# Designing a minibinder for UPF0102 protein DCG64_05895

The target is UPF0102 protein DCG64_05895, from Alphaproteobacteria.

Target sequence: MRPAQADRRQAERTGRIAELAALAWLVCMGHRFLARRYRAAGGEIDLVVRRGRVIIFCEVKYRRPAGHDGMPSPAQQRRICNAAREFIARHHISPDLECRFDLIRISPFTWRESLPLQHLRDAWWCDPA

Starting binder: MEEEFSEESEELLERLVDMLAEFEDFKGEERKELAEIFKYLFRPFRLTKEDIKRVFDFFEEELEEYEEEEE

Structure prediction before any mutation:
């Protein structure tokens, strides 16, 4: 199957749908919103939220039930980590707060036996700077 | 009673979906998918009208600030 330009644009818009759903869910679950689509020199973070003493950097994926788990590649994880370090520095995040990297997957039609949203806490690690 | 969306809750959820779809320039199928995801999201967690309103107000303010920062 060849990706057409229209298909790529639709996939990008579908990804934005998933990001909005994840943010709505996190807000409902008591997270404080800090940033959306945070851009830094070394990367981008889909969502940044806080729960208690933890700053949470979230990657959001919209996936079909094709067996792909949506984990960011090692290169993407590195870019997210770089952006998180910049976020921490620019916003003067207290070193006493912990940081966590989460994965949120949205699957509206494929997992009838499960919720359409899966929140994988602590999905990967980065060295805090 | 809290297991079913009230007419007010369903109307508010629809307005939220319309606002987000217009902001993101979503077309018919994308708007429908957004609506289904939000229904599936809010129904399993048994969210109230107050929860839906809080999310609506949050996005309304957030989207307004986002446009102002764009200049």
């Amino acid at each position: 199957m060849r990706p057409a330009q229209a298909d790529r644009r639709q996939a990008e818009r579908t990804g934005r749908i998933a990001e909005l759903a994840a943010l709505a869910w996190l807000v409902c679950m008591g997270h404080r919103f800090l940033a959306r689509r945070y851009r830094a020199a070394g990367g981008e973070i889909d969502l940044v939220v806080r729960r208690g003493r933890v700053i949470i950097f979230c990657e959001v994926k919209y996936r079909r039930p094709a067996g792909h788990d949506g984990m960011p590649s090692p290169a993407q994880q590195r870019r997210i980590c770089n952006a998180a370090r910049e976020f921490i520095a620019r916003h003067h995040i207290s070193p006493d707060l912990e940081c966590r990297f989460d994965l949120i997957r949205i699957s509206p039609f494929t997992w009838r036996e499960s919720l359409p949203l899966q929140h994988l806490r602590d999905a990967w690690w980065c060295d805090p700077a | 009673m809290e297991e079913e969306f009230s007419e007010e809750s369903e109307e508010l959820l629809e307005r939220l979906v319309d606002m987000l779809a217009e902001f993101e320039d979503f077309k018919g199928e994308e708007r429908k998918e957004l609506a289904e995801i939000f229904k599936y999201l809010f129904r399993p967690f048994r969210l109230t009208k107050e929860d839906i309103k809080r999310v609506f107000d949050f996005f309304e303010e957030e989207l307004e600030e986002y446009e102002e920062e764009e200049e």

Every structure and binding outcome here is a computed prediction, not a measurement.

## E2N/Y40R

Binder E2 has no lasting target contact, while Y40, on helix 2, rests against target P116. Would ordering E2N/Y40R give a better binder than the starting one?

Result: Yes, a better binder is predicted, and both swaps carry forward. R40 keeps target P116, adds F109 and hydrogen-bonds to the backbone of W111 and S114. N2 stays uninvolved, so arginine's reach and hydrogen bonding are the likelier explanation, though neither swap is tested alone.

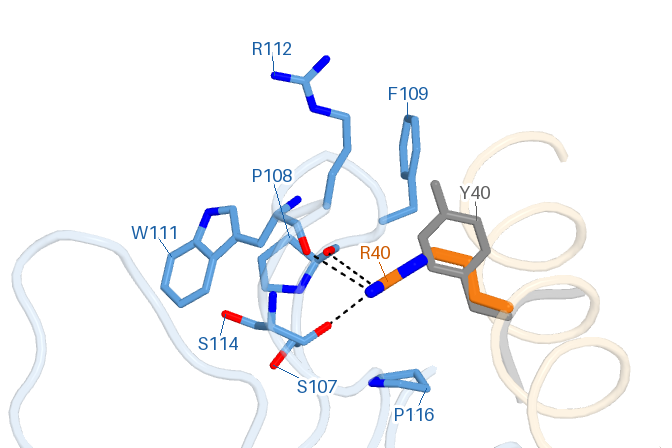
Y40R near target F109, W111, S114 and P116, with the old side chain gray, the new one orange and target residues blue. These views use one predicted model apiece and draw its polar contacts as dashes; the discussion ignores those that don't recur across predictions.

## L20I/F59M

Binder L20, on helix 1, touches the target's own L20; F59, on helix 3, covers target L20, L23 and A24. Would L20I/F59M bind any differently from the best design so far?

Result: Yes, far more weakly in the prediction, so it is dropped. The mutant cannot be placed reliably on the target. Reshaping both side chains may spoil their hydrophobic fit.

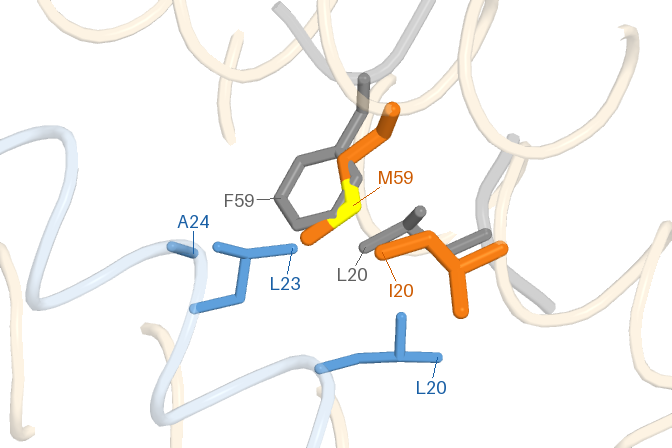
L20I/F59M with target L20, L23 and A24.

## E33L/L47F

Binder E33, on helix 2, touches target I17 and hydrogen-bonds to Y62. The binder's loop residue L47 only grazes target C28. Does E33L/L47F make the binder less sticky?

Result: No, it is predicted to become stickier, and both swaps stay. L33 lies against target I17, Y62, P108 and F109, while F47 spreads across target W25, C28 and M29. Either or both may help by burying more nonpolar surface.

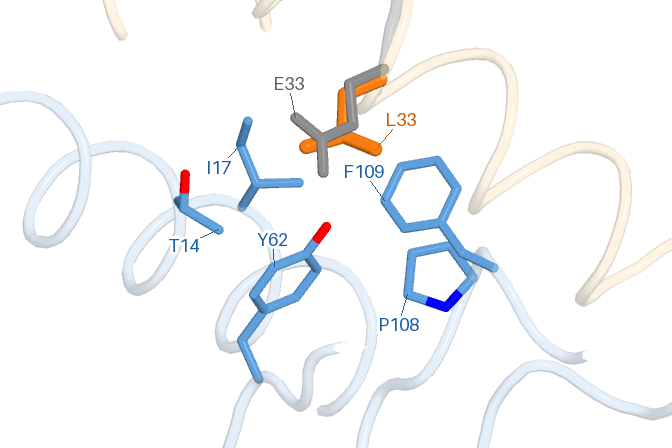
E33L among target I17, Y62, P108 and F109.

## E24R/F26S

Binder E24, on helix 1, forms salt bridges with target R16 and R36. In the following loop, F26 leans on target R13, R16, I17 and L20. Would switching to E24R/F26S improve the design?

Result: No, a large setback is predicted, with no dependable bound arrangement. Arginine probably repels the target's arginines, while serine gives up the ring's packing.

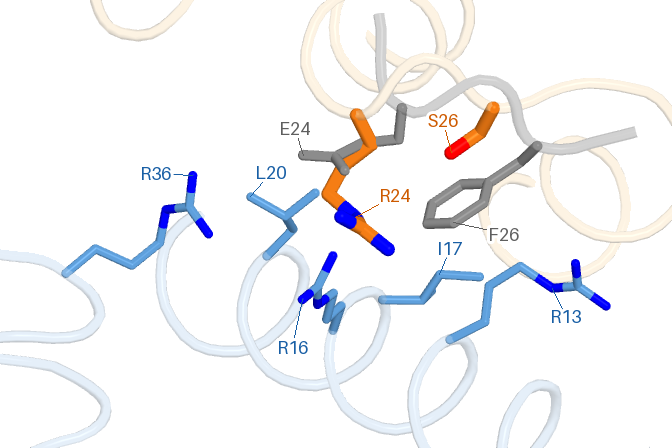
E24R/F26S with target R13, R16, I17, L20 and R36.

## F42K/F45W

On binder helix 2, F42 meets target A24 and C28, and F45 meets target W25 and L115. Does F42K/F45W help or hurt?

Result: It hurts predicted binding severely, leaving the binder's placement uncertain. A charge on a nonpolar patch, an oversized ring, or both could be responsible.

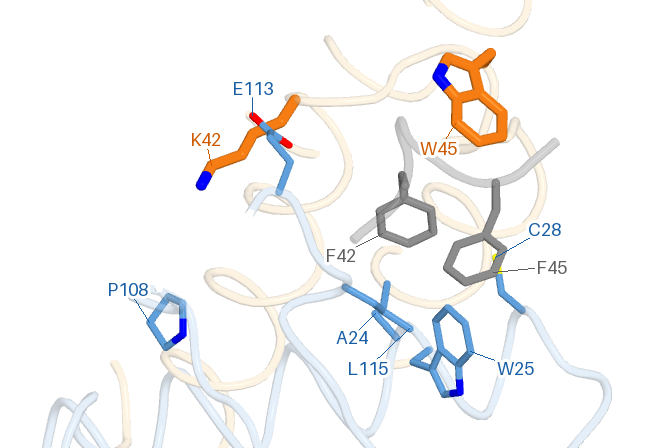
F42K/F45W overlaid on the earlier design's pose, near target A24, W25, C28 and L115.

## L41V

Binder L41, on helix 2, contacts target A21, W25, P116 and L117. What does L41V mean for binding?

Result: Predicted binding is essentially unaltered, and leucine stays. The shorter valine loses target A21 and P116 but holds W25 and L117, which may be enough hydrophobic contact here.

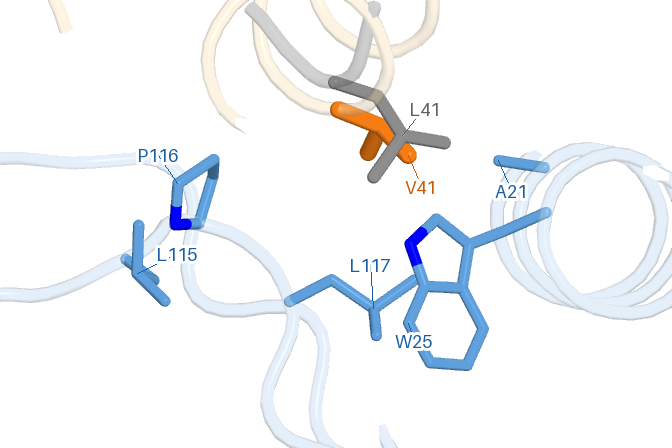
L41V beside target A21, W25, P116 and L117.

## E30D/I37Y

On binder helix 2, E30 lies along target R13 and pairs with its charge, while I37 touches target I106 and P108. Would ordering E30D/I37Y give a better binder?

Result: No, a worse one is predicted. D30 retains the salt bridge, and Y37 hydrogen-bonds to the target backbone at S107 and P116. However, binder E24 loses its bridge to target R36, and binder D25 its hydrogen bond to target R13. Accommodating tyrosine or the shorter acid may disturb these neighbours.

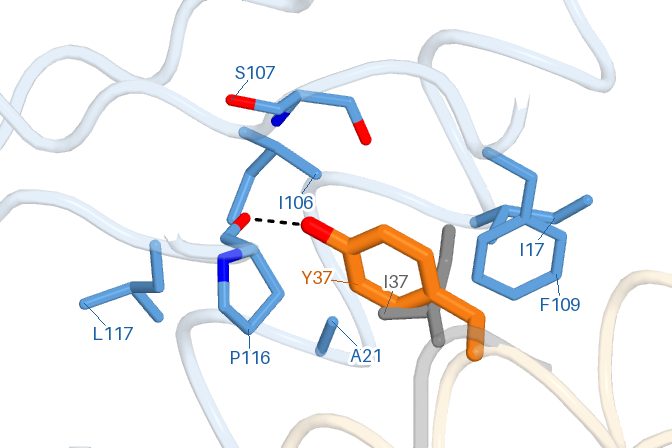
I37Y with target A21, I106, S107, F109 and P116.

## I37W/R40D

Binder I37 sits against target I106 and P108. Binder R40 touches target P116 and, in the best design so far, hydrogen-bonds to the backbone of target P108 and S114. Would I37W/R40D bind any differently?

Result: Yes, it is expected to bind far more weakly. W37 reaches toward target T14, I17 and A18, D40 contacts only target F109, and binder E24 loses its bridge to target R16. Added bulk and lost reach are both plausible causes.

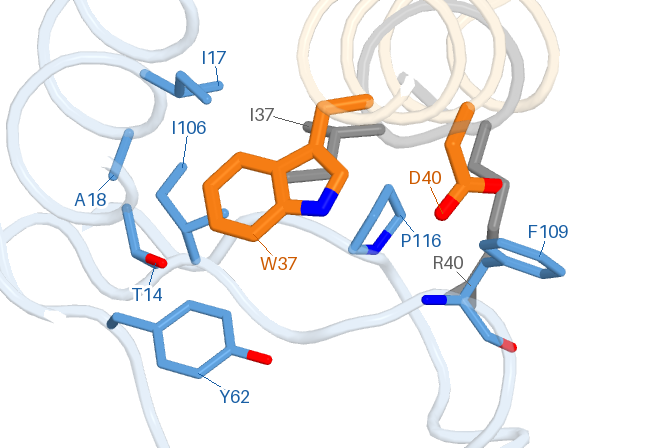
I37W/R40D with target T14, I17, A18, I106 and F109.

## L33Y/F38I

On binder helix 2, L33 touches target I17, Y62, P108 and F109, and F38 covers target L20, A21 and A24. Is the L33Y/F38I mutant less sticky?

Result: Yes, far less sticky as modelled. Y33 hydrogen-bonds to target Y62 but leaves F109, I38 keeps only target A21, and binder F47 slips off target W25 and M29. The lost packing seems to outweigh the new bond.

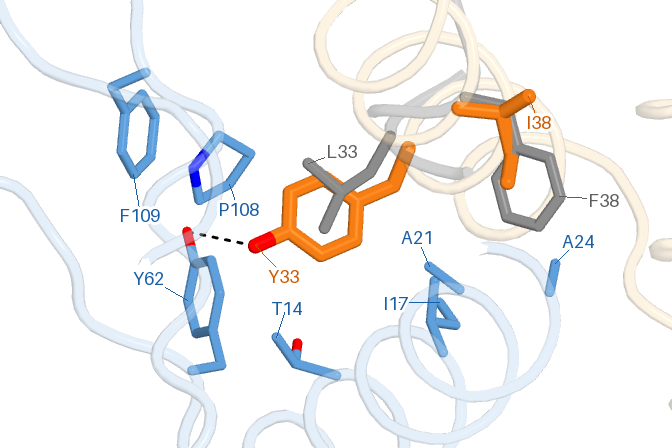
L33Y/F38I with target T14, I17, A21, A24 and Y62.

## E30R

Binder E30 forms a salt bridge with target R13. Would replacing the best design so far with the E30R mutant be an improvement?

Result: No, the prediction is a major setback, and no trustworthy complex emerges. The swap probably turns attraction to target R13 into repulsion.

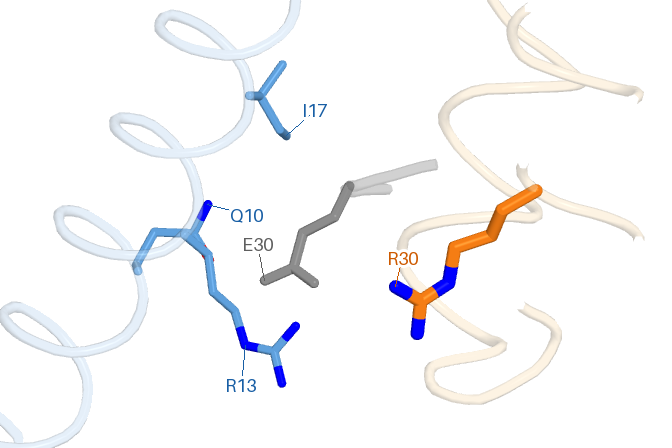
E30R overlaid on the earlier design's pose, near target Q10, R13 and I17.

## I37W

Binder I37 nestles against target I106 and P108. Does I37W help or hurt on its own?

Result: It greatly hurts predicted binding. W37 gains target A21, F109 and P116 and a hydrogen bond to the S107 backbone, but the binder shifts, and its E24 loses the bridges to target R16 and R36. The ring appears too large to fit without displacing other parts of the interface.

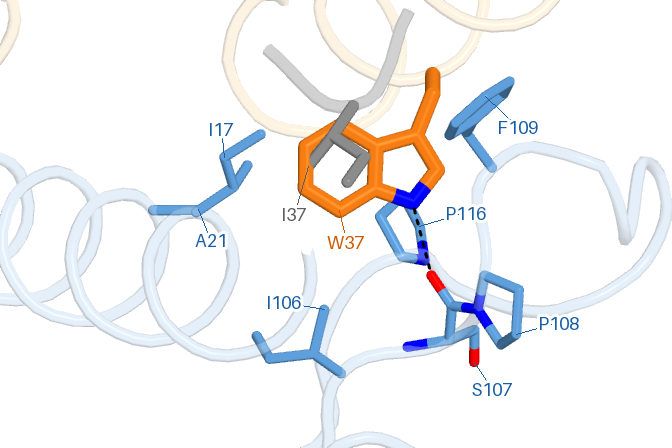
I37W among target A21, I106, S107, F109 and P116.

## F38L

The ring of binder F38 spans L20, A21 and A24 on a target helix. What is the binding consequence of F38L?

Result: Reduced binding is predicted. Like isoleucine earlier, leucine reaches only target A21. Hydrophobicity alone seems insufficient, since covering these small alanines may take a broad ring.

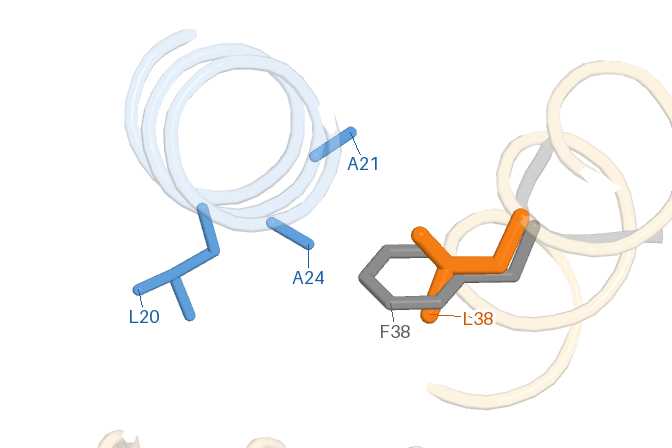
F38L facing target L20, A21 and A24.

## F26V/R40L

Binder F26 contacts target R13, R16, I17 and L20, while R40 bonds to the target's loop backbone. Would F26V/R40L be a better binder to order?

Result: No, it is predicted to be worse. V26 keeps only target R13 and I17. L40 touches target W111 and P116, but its side chain cannot hydrogen-bond. Either loss could explain the decline.

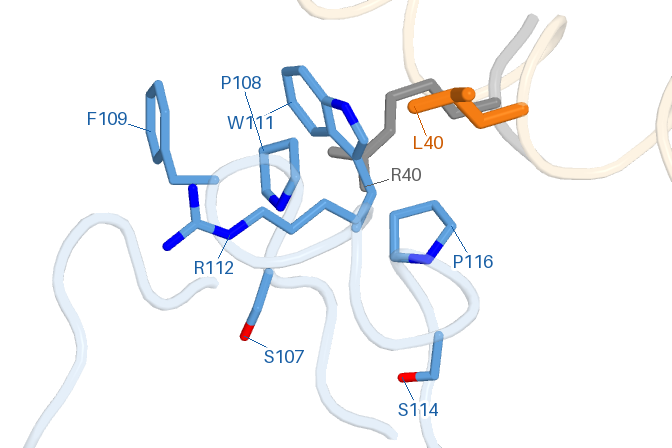
R40L near target P108, W111, S114 and P116.

## F59A

Binder F59 extends from helix 3 onto target L20, L23 and A24. Would F59A change how the binder holds the target?

Result: Yes, the computed hold is far weaker. Alanine makes no persistent target contact, suggesting that the ring is an important hydrophobic anchor.

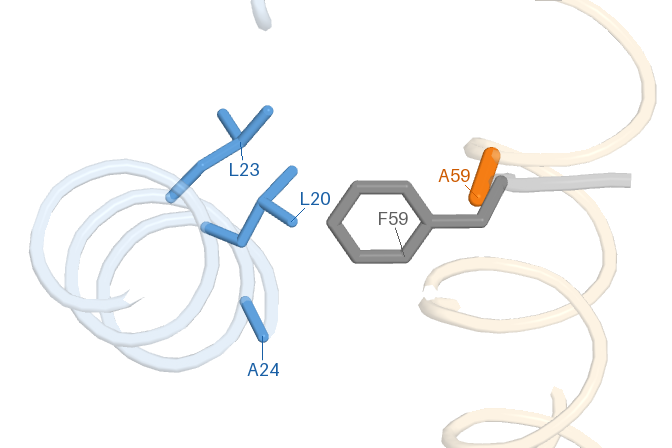
F59A opposite target L20, L23 and A24.

## L33R

Binder L33 sits among target I17, Y62, P108 and F109. Does L33R leave the binder less sticky?

Result: Yes, less sticky in the prediction. R33 trades those contacts for a hydrogen bond to target T14, probably because its charge suits this largely nonpolar patch poorly.

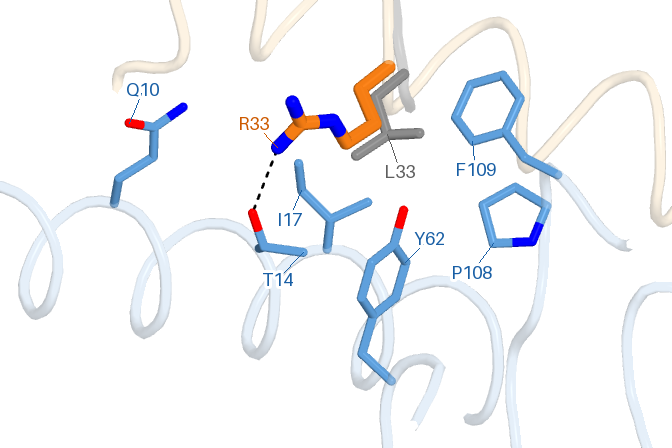
L33R with target T14, I17, Y62, P108 and F109.

## P44G

Binder P44, in helix 2, makes no consistent contact with the target. Would moving to P44G improve the design?

Result: Yes, an improvement is predicted, and the swap carries forward. G44 also stays off the target, but its neighbour F45 gains target P116 and L117, while binder L33 loses target P108. Removing the rigid proline may let this end of the helix settle more favorably.

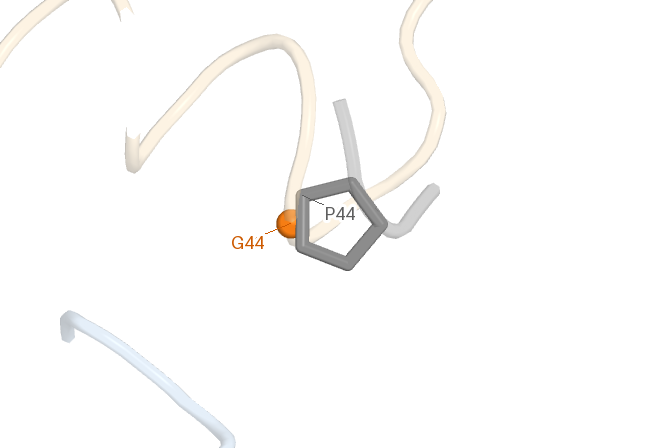
P44G, with no target residue near enough to draw.

## L34Q/F45W

On binder helix 2, L34 touches target I17, and F45 now meets target W25, L115, P116 and L117. Does L34Q/F45W help or hurt?

Result: It hurts modelled binding badly. Q34 still touches target I17. W45 gains target A21, which binder L41 loses, and leaves target L115 and P116. Crowding by tryptophan or a polar amide against isoleucine could be the cause.

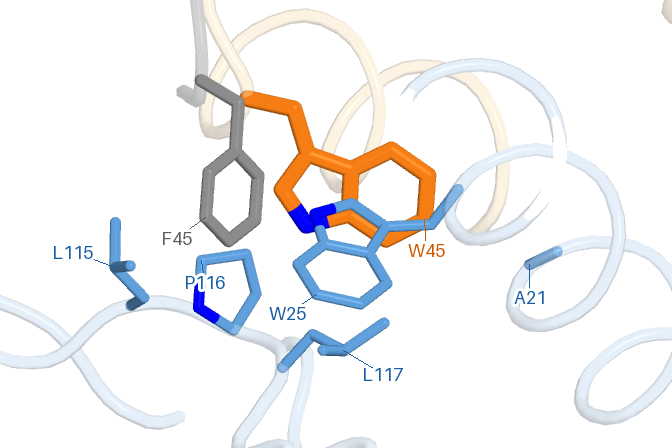
F45W with target A21, W25, L115, P116 and L117.

## T48S/R54K

Binder T48, in a loop, has no regular target partner; R54, on helix 3, hydrogen-bonds to the backbone of target C28. What does T48S/R54K do to binding?

Result: Predicted binding is about the same, and neither swap is kept. S48 remains uninvolved, while K54 touches target V27 and bonds to its backbone, apparently an even trade.

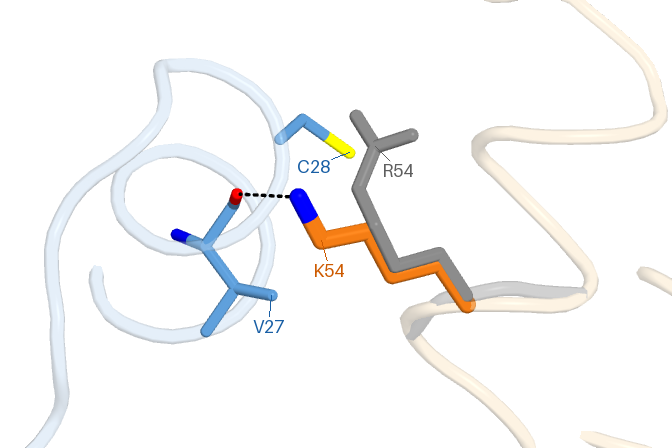
R54K beside target V27 and C28.

## What this target wants from a binder

The best design overall carries E2N/E33L/Y40R/P44G/L47F and is predicted to bind far better than the start.

Final binder: MNEEFSEESEELLERLVDMLAEFEDFKGEERKLLAEIFKRLFRGFRFTKEDIKRVFDFFEEELEEYEEEEE

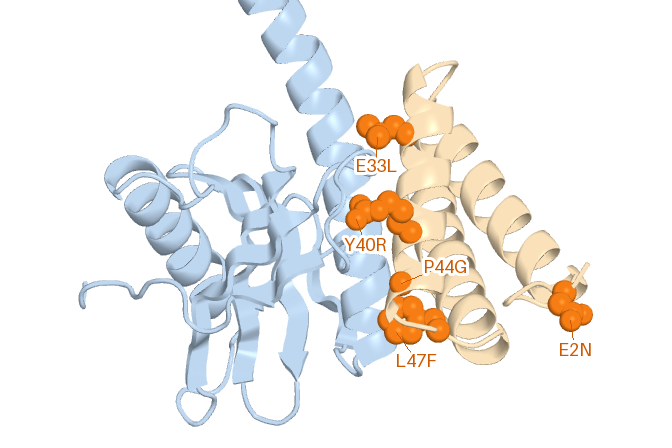
The final complex, with the target pale blue, the binder pale orange and side chains that differ from the start as orange spheres.

The predictions favor broad hydrophobic cover of the target helix from I17 to M29. Phenylalanines at binder positions 38 and 59 have the clearest support, from single swaps. Binder F26, F42, F45 and F47 also line the interface, although they change only in paired swaps. Leucine suits binder position 33, and position 41 accepts leucine or valine.

Around this core, the predictions favor acidic binder residues at 24 and 30, facing target R13, R16 and R36, and an arginine at 40 that reaches the target's loop backbone. They also prefer compact isoleucine at binder position 37 and glycine over proline at 44.

On the binder, they argue against positive charge at 30 or 33, smaller side chains at 38 or 59, and bulky rings at 37, where new local contacts come with the loss of salt bridges elsewhere.